The target was the FagA protein from Pseudomonas.

Target sequence: MRPRLDEPQACSDWRWLGQRIRCALAADDPRQLMRFLDDGHELVVHHGLPAWRIFEGSFQLLLDSATDCALPWHWRCLCLDHAYLPLQALRPLARDPLRRQRLLGLQRRLATLRLAPSLSFIEPEEGHTA

Starting binder sequence: NINFSGSLSFEEFLEVVKKEGSLKVFLELLFDNKIGGLSMDEIAEKFKDYLPEESMEEFLSYFPEEDREDVKKIIENLLKRLQ

The two are predicted to dock like this:
Amino acid sequence: MRPRLDEPQACSDWRWLGQRIRCALAADDPRQLMRFLDDGHELVVHHGLPAWRIFEGSFQLLLDSATDCALPWHWRCLCLDHAYLPLQALRPLARDPLRRQRLLGLQRRLATLRLAPSLSFIEPEEGHTA
Amino acid sequence: NINFSGSLSFEEFLEVVKKEGSLKVFLELLFDNKIGGLSMDEIAEKFKDYLPEESMEEFLSYFPEEDREDVKKIIENLLKRLQ
Repeated sequence: MRPRLDEPQACSDWRWLGQRIRCALAADDPRQLMRFLDDGHELVVHHGLPAWRIFEGSFQLLLDSATDCALPWHWRCLCLDHAYLPLQALRPLARDPLRRQRLLGLQRRLATLRLAPSLSFIEPEEGHTA
Repeated sequence: NINFSGSLSFEEFLEVVKKEGSLKVFLELLFDNKIGGLSMDEIAEKFKDYLPEESMEEFLSYFPEEDREDVKKIIENLLKRLQ
């Protein structure tokens, strides 16, 4: 049975994991993306943090990661593939016209996003084995 | 303390990072726009100029062994912006 994290620690851990995602520090471990999103839900459910702020913040972080050409292409694509999840979490919260308009704007941004190619380094060309 | 007043110069940022030896502090300062209002491209230029004076290995030595690969990845990704 895992103990509940203290509210400041849980928020700090969530921000830390977000920073690791934003920097592609473990680009070979896509499970970090679901961990990040799950941690955000836990902040809302167990710690009472403002749901809209957490979910829109998660969306913005994933979109910022996807559009950063300094990150590996495969990681950017994974971030983009997960960006719909925080939008989905915002839908039941959009009960007033202002929030509905905001959500439509975010959905439009995602639907129209086109990624520029990632920047590359010169790669070794010889002697490569799997 | 760096977070209470505003922006740091790049040199002040380096001093704090070296003193703290912490990946968390490194990322917080880098991504919370604490470095003199510099864009990521400008920060990359500063690292490019700085690293010939202090090697990557020497810079990484300020961090615990478990953090060094991550710090290296962050700097390498920054330097991509200049190519």

All structures and binding outcomes described here were computed, not measured.

The first mutant was K46E+N77Y. Binder Lys46, in helix 3, made no lasting contact, while Asn77, in helix 5, grazed target Cys23, Ala70 and Leu71. The pair was predicted to be neutral, and the starting design remained the parent sequence. Tyr77 packed against those target residues and Pro72, and Glu46 made no contact, so there seemed to be room for a ring at 77 without any evident reward.

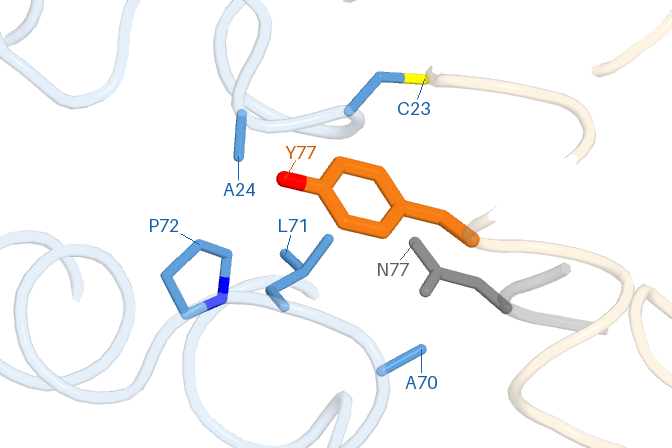
N77Y beside target Cys23, Ala70, Leu71 and Pro72, with the old side chain gray, the new one orange and target residues blue. Only one of the repeated predictions is pictured each time, with dashes for its possible hydrogen bonds; the description keeps to bonds found in a majority of the models.

In F31L+I74V, the binder's Phe31 (helix 2) had rested on target Cys23, and its Ile74 (helix 5) on Cys23 and Leu25. Predicted affinity was much higher, and this became the parent sequence. Leu31 reached target Gln19 and Arg22 as well as Cys23, while Val74 kept the isoleucine's contacts. The salt bridge from binder Asp70 to target Arg20 disappeared. Smaller hydrophobic side chains may have let both helices settle around Cys23, though neither swap was tested alone.

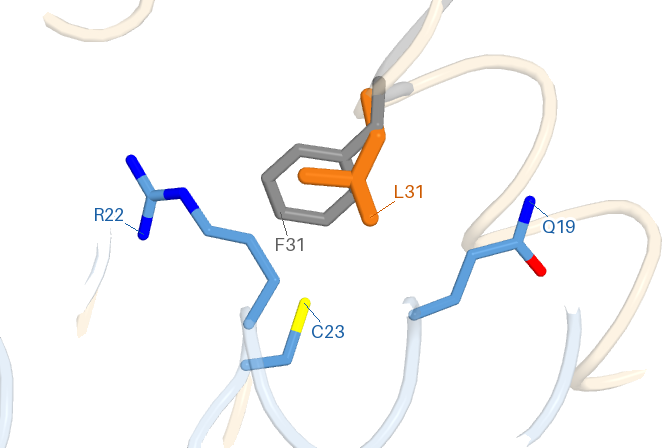
F31L with target Gln19, Arg22 and Cys23.

L31A+K80N altered that leucine on target Gln19, Arg22 and Cys23, along with binder Lys80 in helix 5, which brushed target Ala70 and Leu119. Computed binding went down sharply, and the binder could not be placed reliably. Alanine was plausibly too short to cover the leucine's patch, but the asparagine may also have contributed.

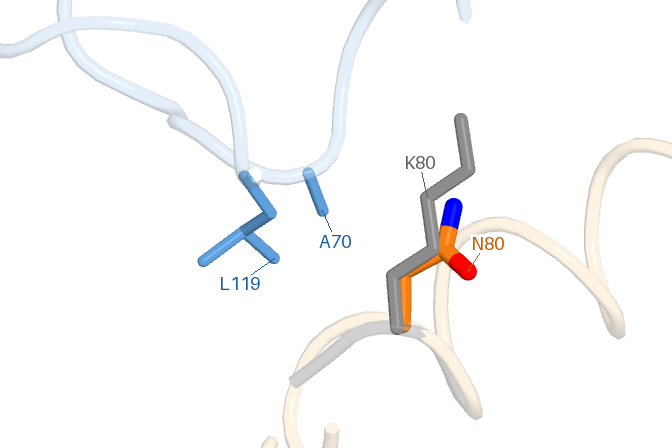
K80N overlaid on the parent's pose, near target Ala70 and Leu119.

K24I+L27R changed two helix 2 residues lying against target Trp16: Lys24, which also hydrogen-bonded to target Ser12, and Leu27, which also touched Gln19. This was predicted to be highly deleterious, with no trustworthy binding pose. Isoleucine could not have made the lysine's hydrogen bond, and arginine probably fitted poorly into a hydrophobic contact near the target's own Arg20.

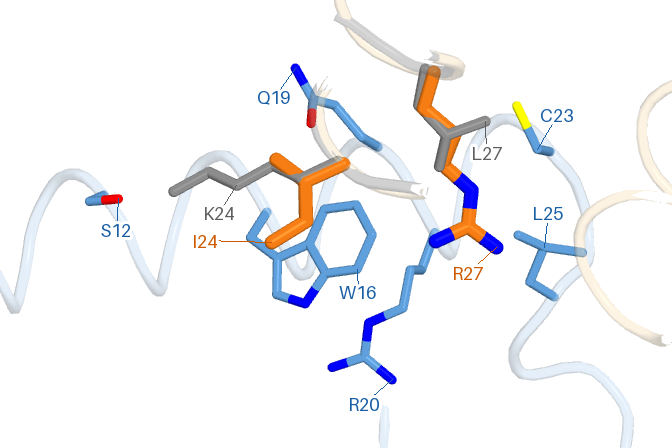
K24I+L27R overlaid on the parent's pose, near target Ser12, Trp16, Gln19 and Arg20.

N33D+E76K involved binder Asn33 in a loop and Glu76 in helix 5, neither in steady contact with FagA. The modelled interaction stayed about as strong, and the parent sequence was kept. Lys76 leaned on target Phe121 to no apparent advantage, while Asp33 remained out of contact.

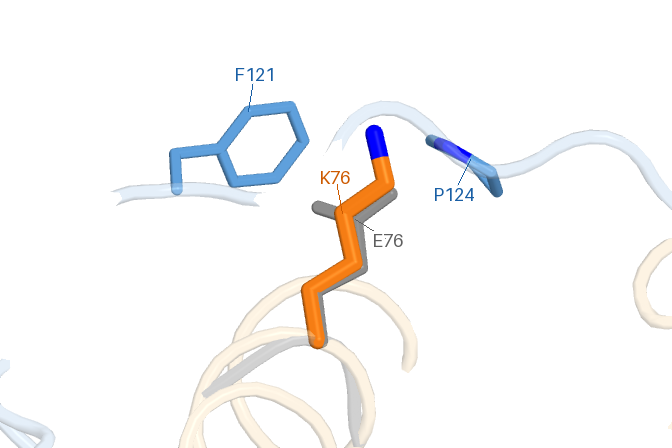
E76K by target Phe121 and Pro124, with the old binder overlaid on the new pose.

N1I+L27I paired the binder's noncontacting N-terminal Asn1 with Leu27, which lay on target Trp16 and Gln19. It was predicted to be harmless but no improvement, and was not carried forward. Ile1 touched nothing on the target, whereas Ile27 kept the leucine's contacts and added Cys23, suggesting that either branched hydrophobic shape suited this site.

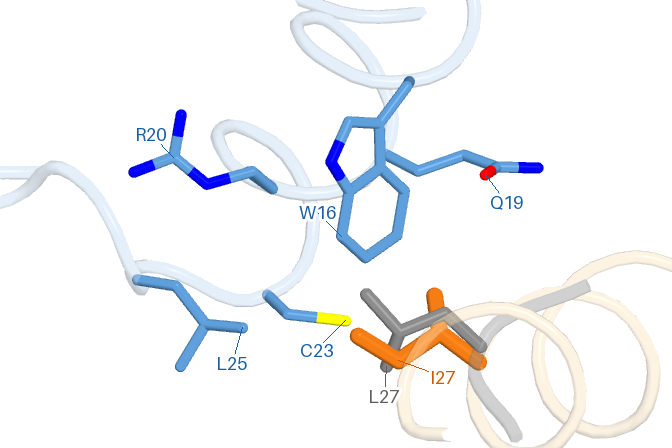
L27I among target Trp16, Gln19 and Cys23.

L27Q+K80R again replaced the leucine on target Trp16 and Gln19, together with the lysine skimming Ala70 and Leu119. Predicted affinity was far lower. Gln27 packed on target Trp16, Gln19 and Cys23 and hydrogen-bonded to the Gln19 backbone; Arg80 bonded to the Ala70 backbone and lay on Leu119 and Ser120. Binder Asp70 regained its salt bridge, and Asn77 bonded to the backbone of target Cys23. These gains did not explain the drop, though burying a polar amide at 27 may have cost more than they repaid.

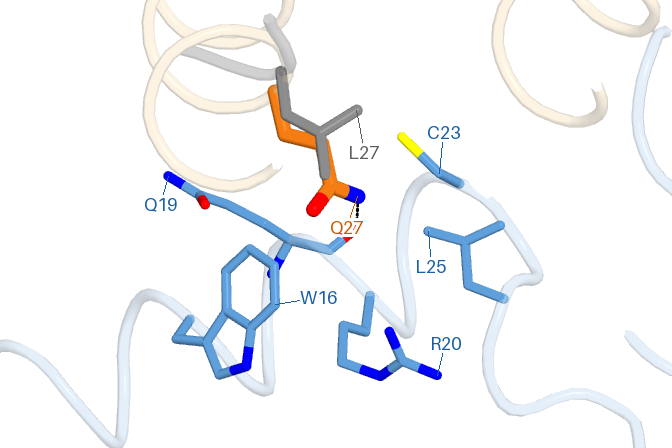
L27Q among target Trp16, Gln19 and Cys23.

With E28I+K80M, both original binder residues made only glancing contacts, Glu28 of helix 2 with target Gln19, and Lys80 with Ala70 and Leu119. The modelled interaction got much weaker. Ile28 still only grazed Gln19, Met80 packed on target Leu119 and Ser120, and the bridge from binder Asp70 to target Arg20 returned. The contacts offered no clear explanation, although both swaps removed a charge at the interface rim.

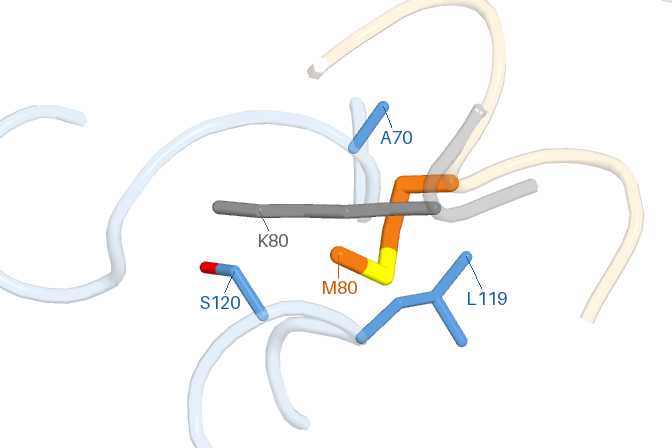
K80M with target Ala70, Leu119 and Ser120.

D70E+K73G changed two helix 5 residues that both sat against target Leu25. The combination was predicted to be very harmful. Glu70 held on to Leu25 and formed a salt bridge with target Arg20, but Gly73 lost contact. Glycine both removed the lysine's packing and tends to destabilize helices, making it the likelier, though unproven, cause.

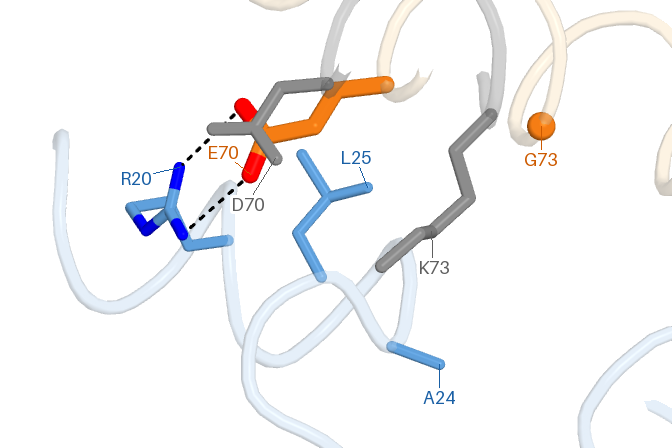
D70E+K73G near target Arg20, Ala24 and Leu25.

L31W+R81K replaced the leucine on target Gln19, Arg22 and Cys23, and binder Arg81 in helix 5, which formed a salt bridge with target Asp68 while lying near the like-charged Arg22. Computed binding went down a long way. Trp31 touched Arg22 and Cys23 but not Gln19. Lys81 kept the bridge, and both it and binder Lys80 packed on target Ala70. With the charge pairing preserved, an oversized ring at 31 seemed the more probable fault.

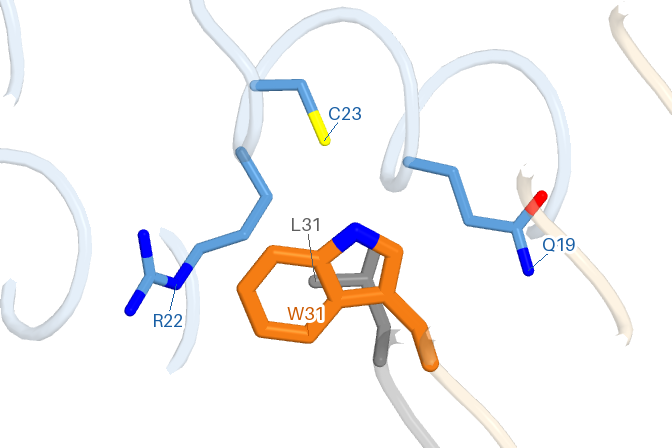
L31W with target Gln19, Arg22 and Cys23.

In K24D+L31D, acids replaced the binder lysine on target Ser12 and Trp16 and the leucine on Gln19, Arg22 and Cys23. Predicted affinity was much lower. Asp24 still touched Trp16 but traded Ser12 for packing and a backbone hydrogen bond with target Met1, and Asp31 lost contact despite the nearby arginine. Elsewhere, binder Leu27 gained target Cys23, Arg81 gained Ala70, and Asp70 bridged to Arg20. These additions apparently could not offset the lost contacts, with position 31 seeming to need nonpolar packing more than a complementary charge.

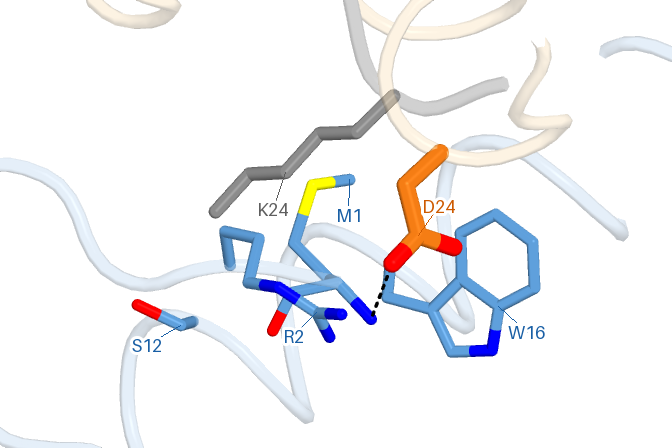
K24D near target Met1, Ser12 and Trp16.

K80Y+R81W put aromatics in place of the binder lysine brushing target Ala70 and Leu119 and the arginine paired with Asp68. It was predicted to be strongly deleterious, and no dependable pose emerged. Tryptophan could not have kept the salt bridge, and the adjacent rings may have crowded the target's loops.

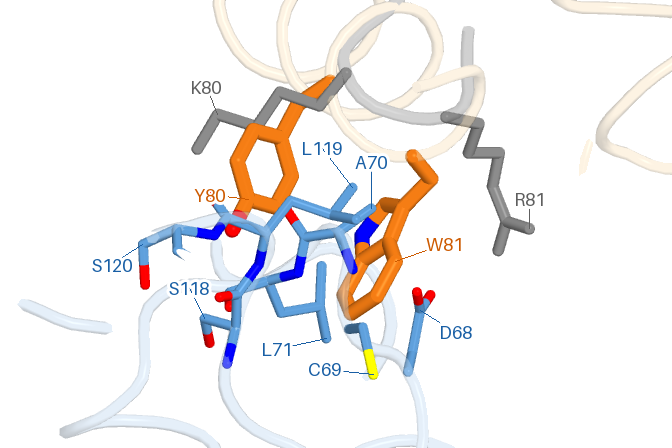
K80Y+R81W overlaid on the parent's pose, near target Asp68, Ala70 and Leu119.

N1D+K24R changed the binder's noncontacting Asn1 and the lysine on target Ser12 and Trp16. Computed binding hardly moved, so the parent sequence stood. Asp1 stayed out of contact, while Arg24 packed on Trp16 and hydrogen-bonded to both the side chain and backbone of Ser12. Either long, basic residue could apparently lie along the ring and still reach the serine.

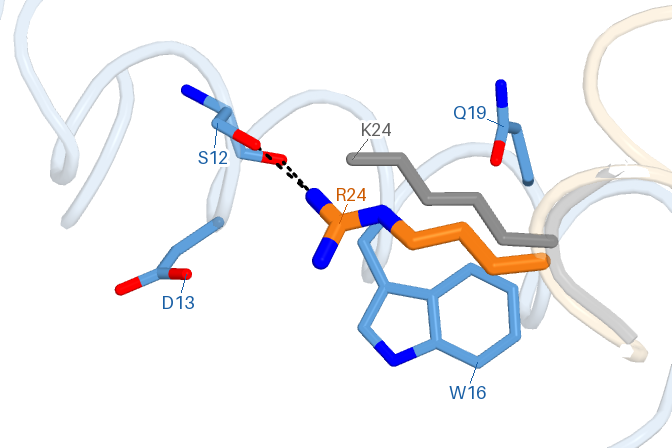
K24R with target Ser12 and Trp16.

E76K+L82V combined two helix 5 positions where neither old residue steadily touched the target. The pair was predicted to be beneficial and became the parent sequence. Lys76 only grazed target Phe121 and Val82 made no contact, but binder Leu27 now reached target Cys23, and Gln83 hydrogen-bonded to the backbone of target Ser120. Since E76K had been neutral alongside N33D, the gain may have required Val82 or the combination, perhaps through a small repositioning of the binder's C-terminus.

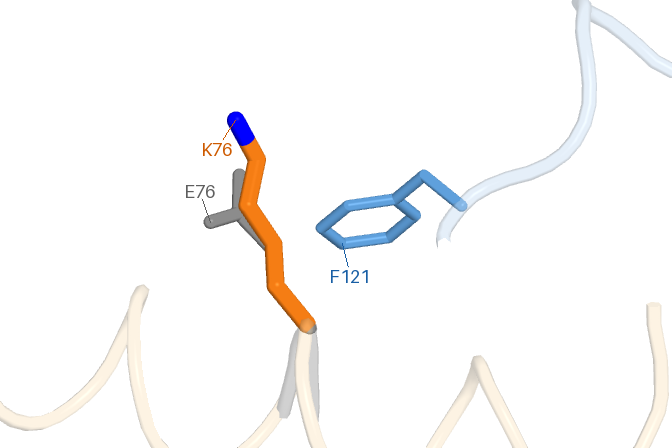
E76K by target Phe121, with the old binder overlaid on the new pose.

I35V+P64K altered two binder loop residues that had no regular target contact. Predicted affinity was essentially unchanged, and the swaps were not kept. Neither new residue engaged FagA. Binder Gln83 lost its bond to target Ser120, suggesting that this bond alone mattered little.

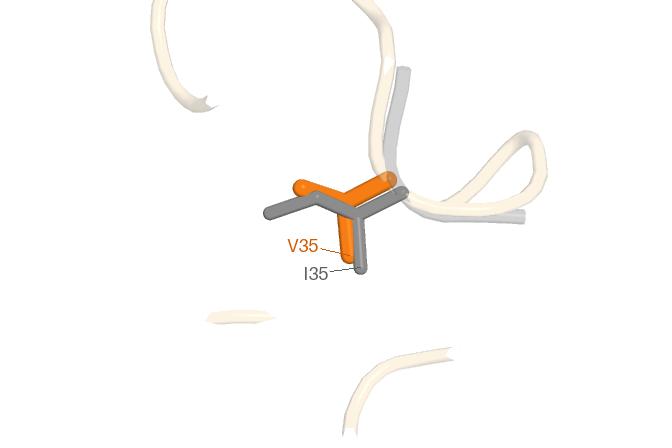
I35V, with no target residue close enough to draw.

F4Y+L51F changed binder Phe4 in a loop and Leu51 in helix 3, both clear of the target. This was predicted to be neutral, leaving the parent sequence in place. The new rings also stayed clear, which probably accounted for the result.

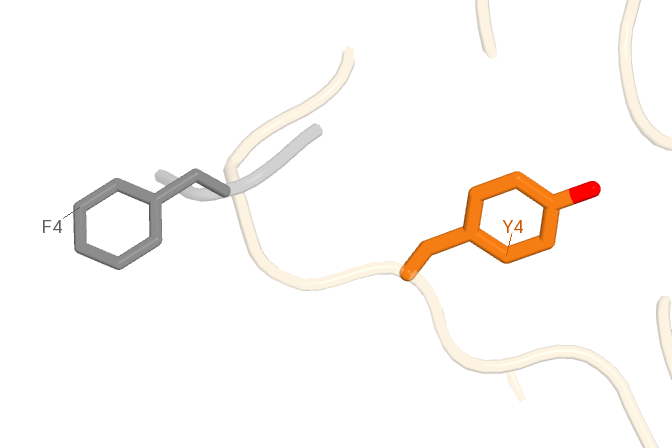
F4Y, with the old binder overlaid on the new pose and no target residue close enough to draw.

L27D+D70W replaced the binder leucine on target Trp16, Gln19 and Cys23 and the aspartate on Leu25. The modelled interaction got far weaker, and the binder's placement became uncertain. A carboxylate at 27 would fit the pattern of poorly tolerated polar residues there, though the bulky tryptophan could have shared the blame.

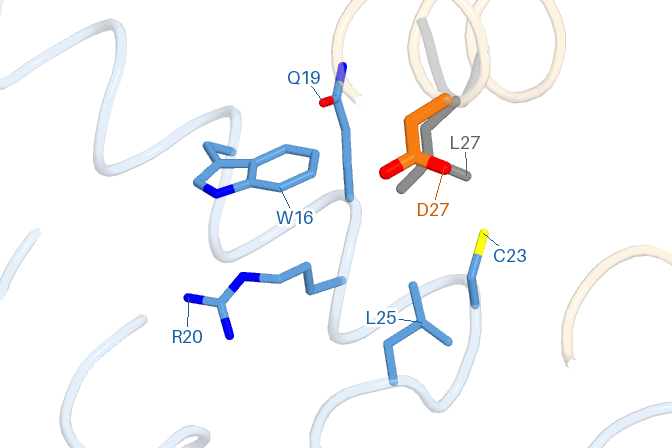
L27D overlaid on the parent's pose, near target Trp16, Gln19 and Cys23.

The best design carried F31L+I74V+E76K+L82V, with a confidently modelled interface and much higher predicted affinity than the start.

Final binder sequence: NINFSGSLSFEEFLEVVKKEGSLKVFLELLLDNKIGGLSMDEIAEKFKDYLPEESMEEFLSYFPEEDREDVKKVIKNLLKRVQ

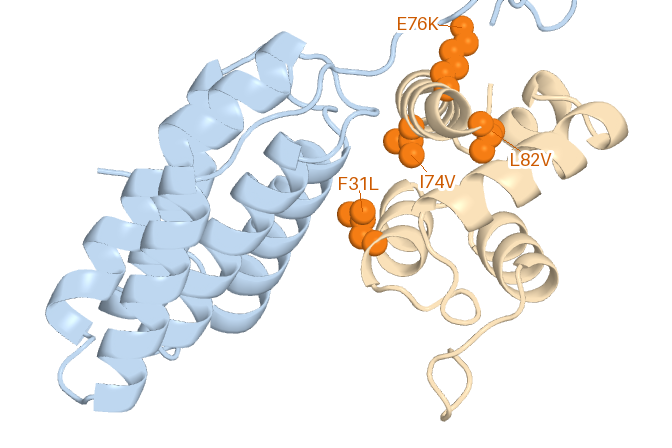
The final complex, with the target pale blue, the binder pale orange and side chains differing from the start as orange spheres.

The predictions favored a binder whose helices 2 and 5 covered target Trp16, Gln19, Cys23 and Leu25 with moderately sized aliphatic residues: Leu23, leucine or isoleucine at 27, Leu31 and Val74. Around these, they favored lysine or arginine at 24 for target Ser12 and Trp16, Asp70 and Lys73 against target Leu25, and a positive charge at 81 for target Asp68, where arginine was retained. Binder Lys80 finally packed on target Ala70, Leu119 and Phe121, and every mutant replacing it fared much worse, though always with a second swap. Binder Gln83 touched target Phe121 and the backbone of Ser120 and Ile122, but appeared less critical.

With the caveat that all swaps came in pairs, the predictions argued against polar or charged residues at 27, tiny, acidic or bulky ones at 31, isoleucine or aspartate at 24, glycine at 73, and large rings at 70, 80 and 81. Extra hydrogen bonds or a salt bridge to target Arg20 did not by themselves raise predicted affinity; well-fitted hydrophobic packing around target Cys23 seemed to matter more.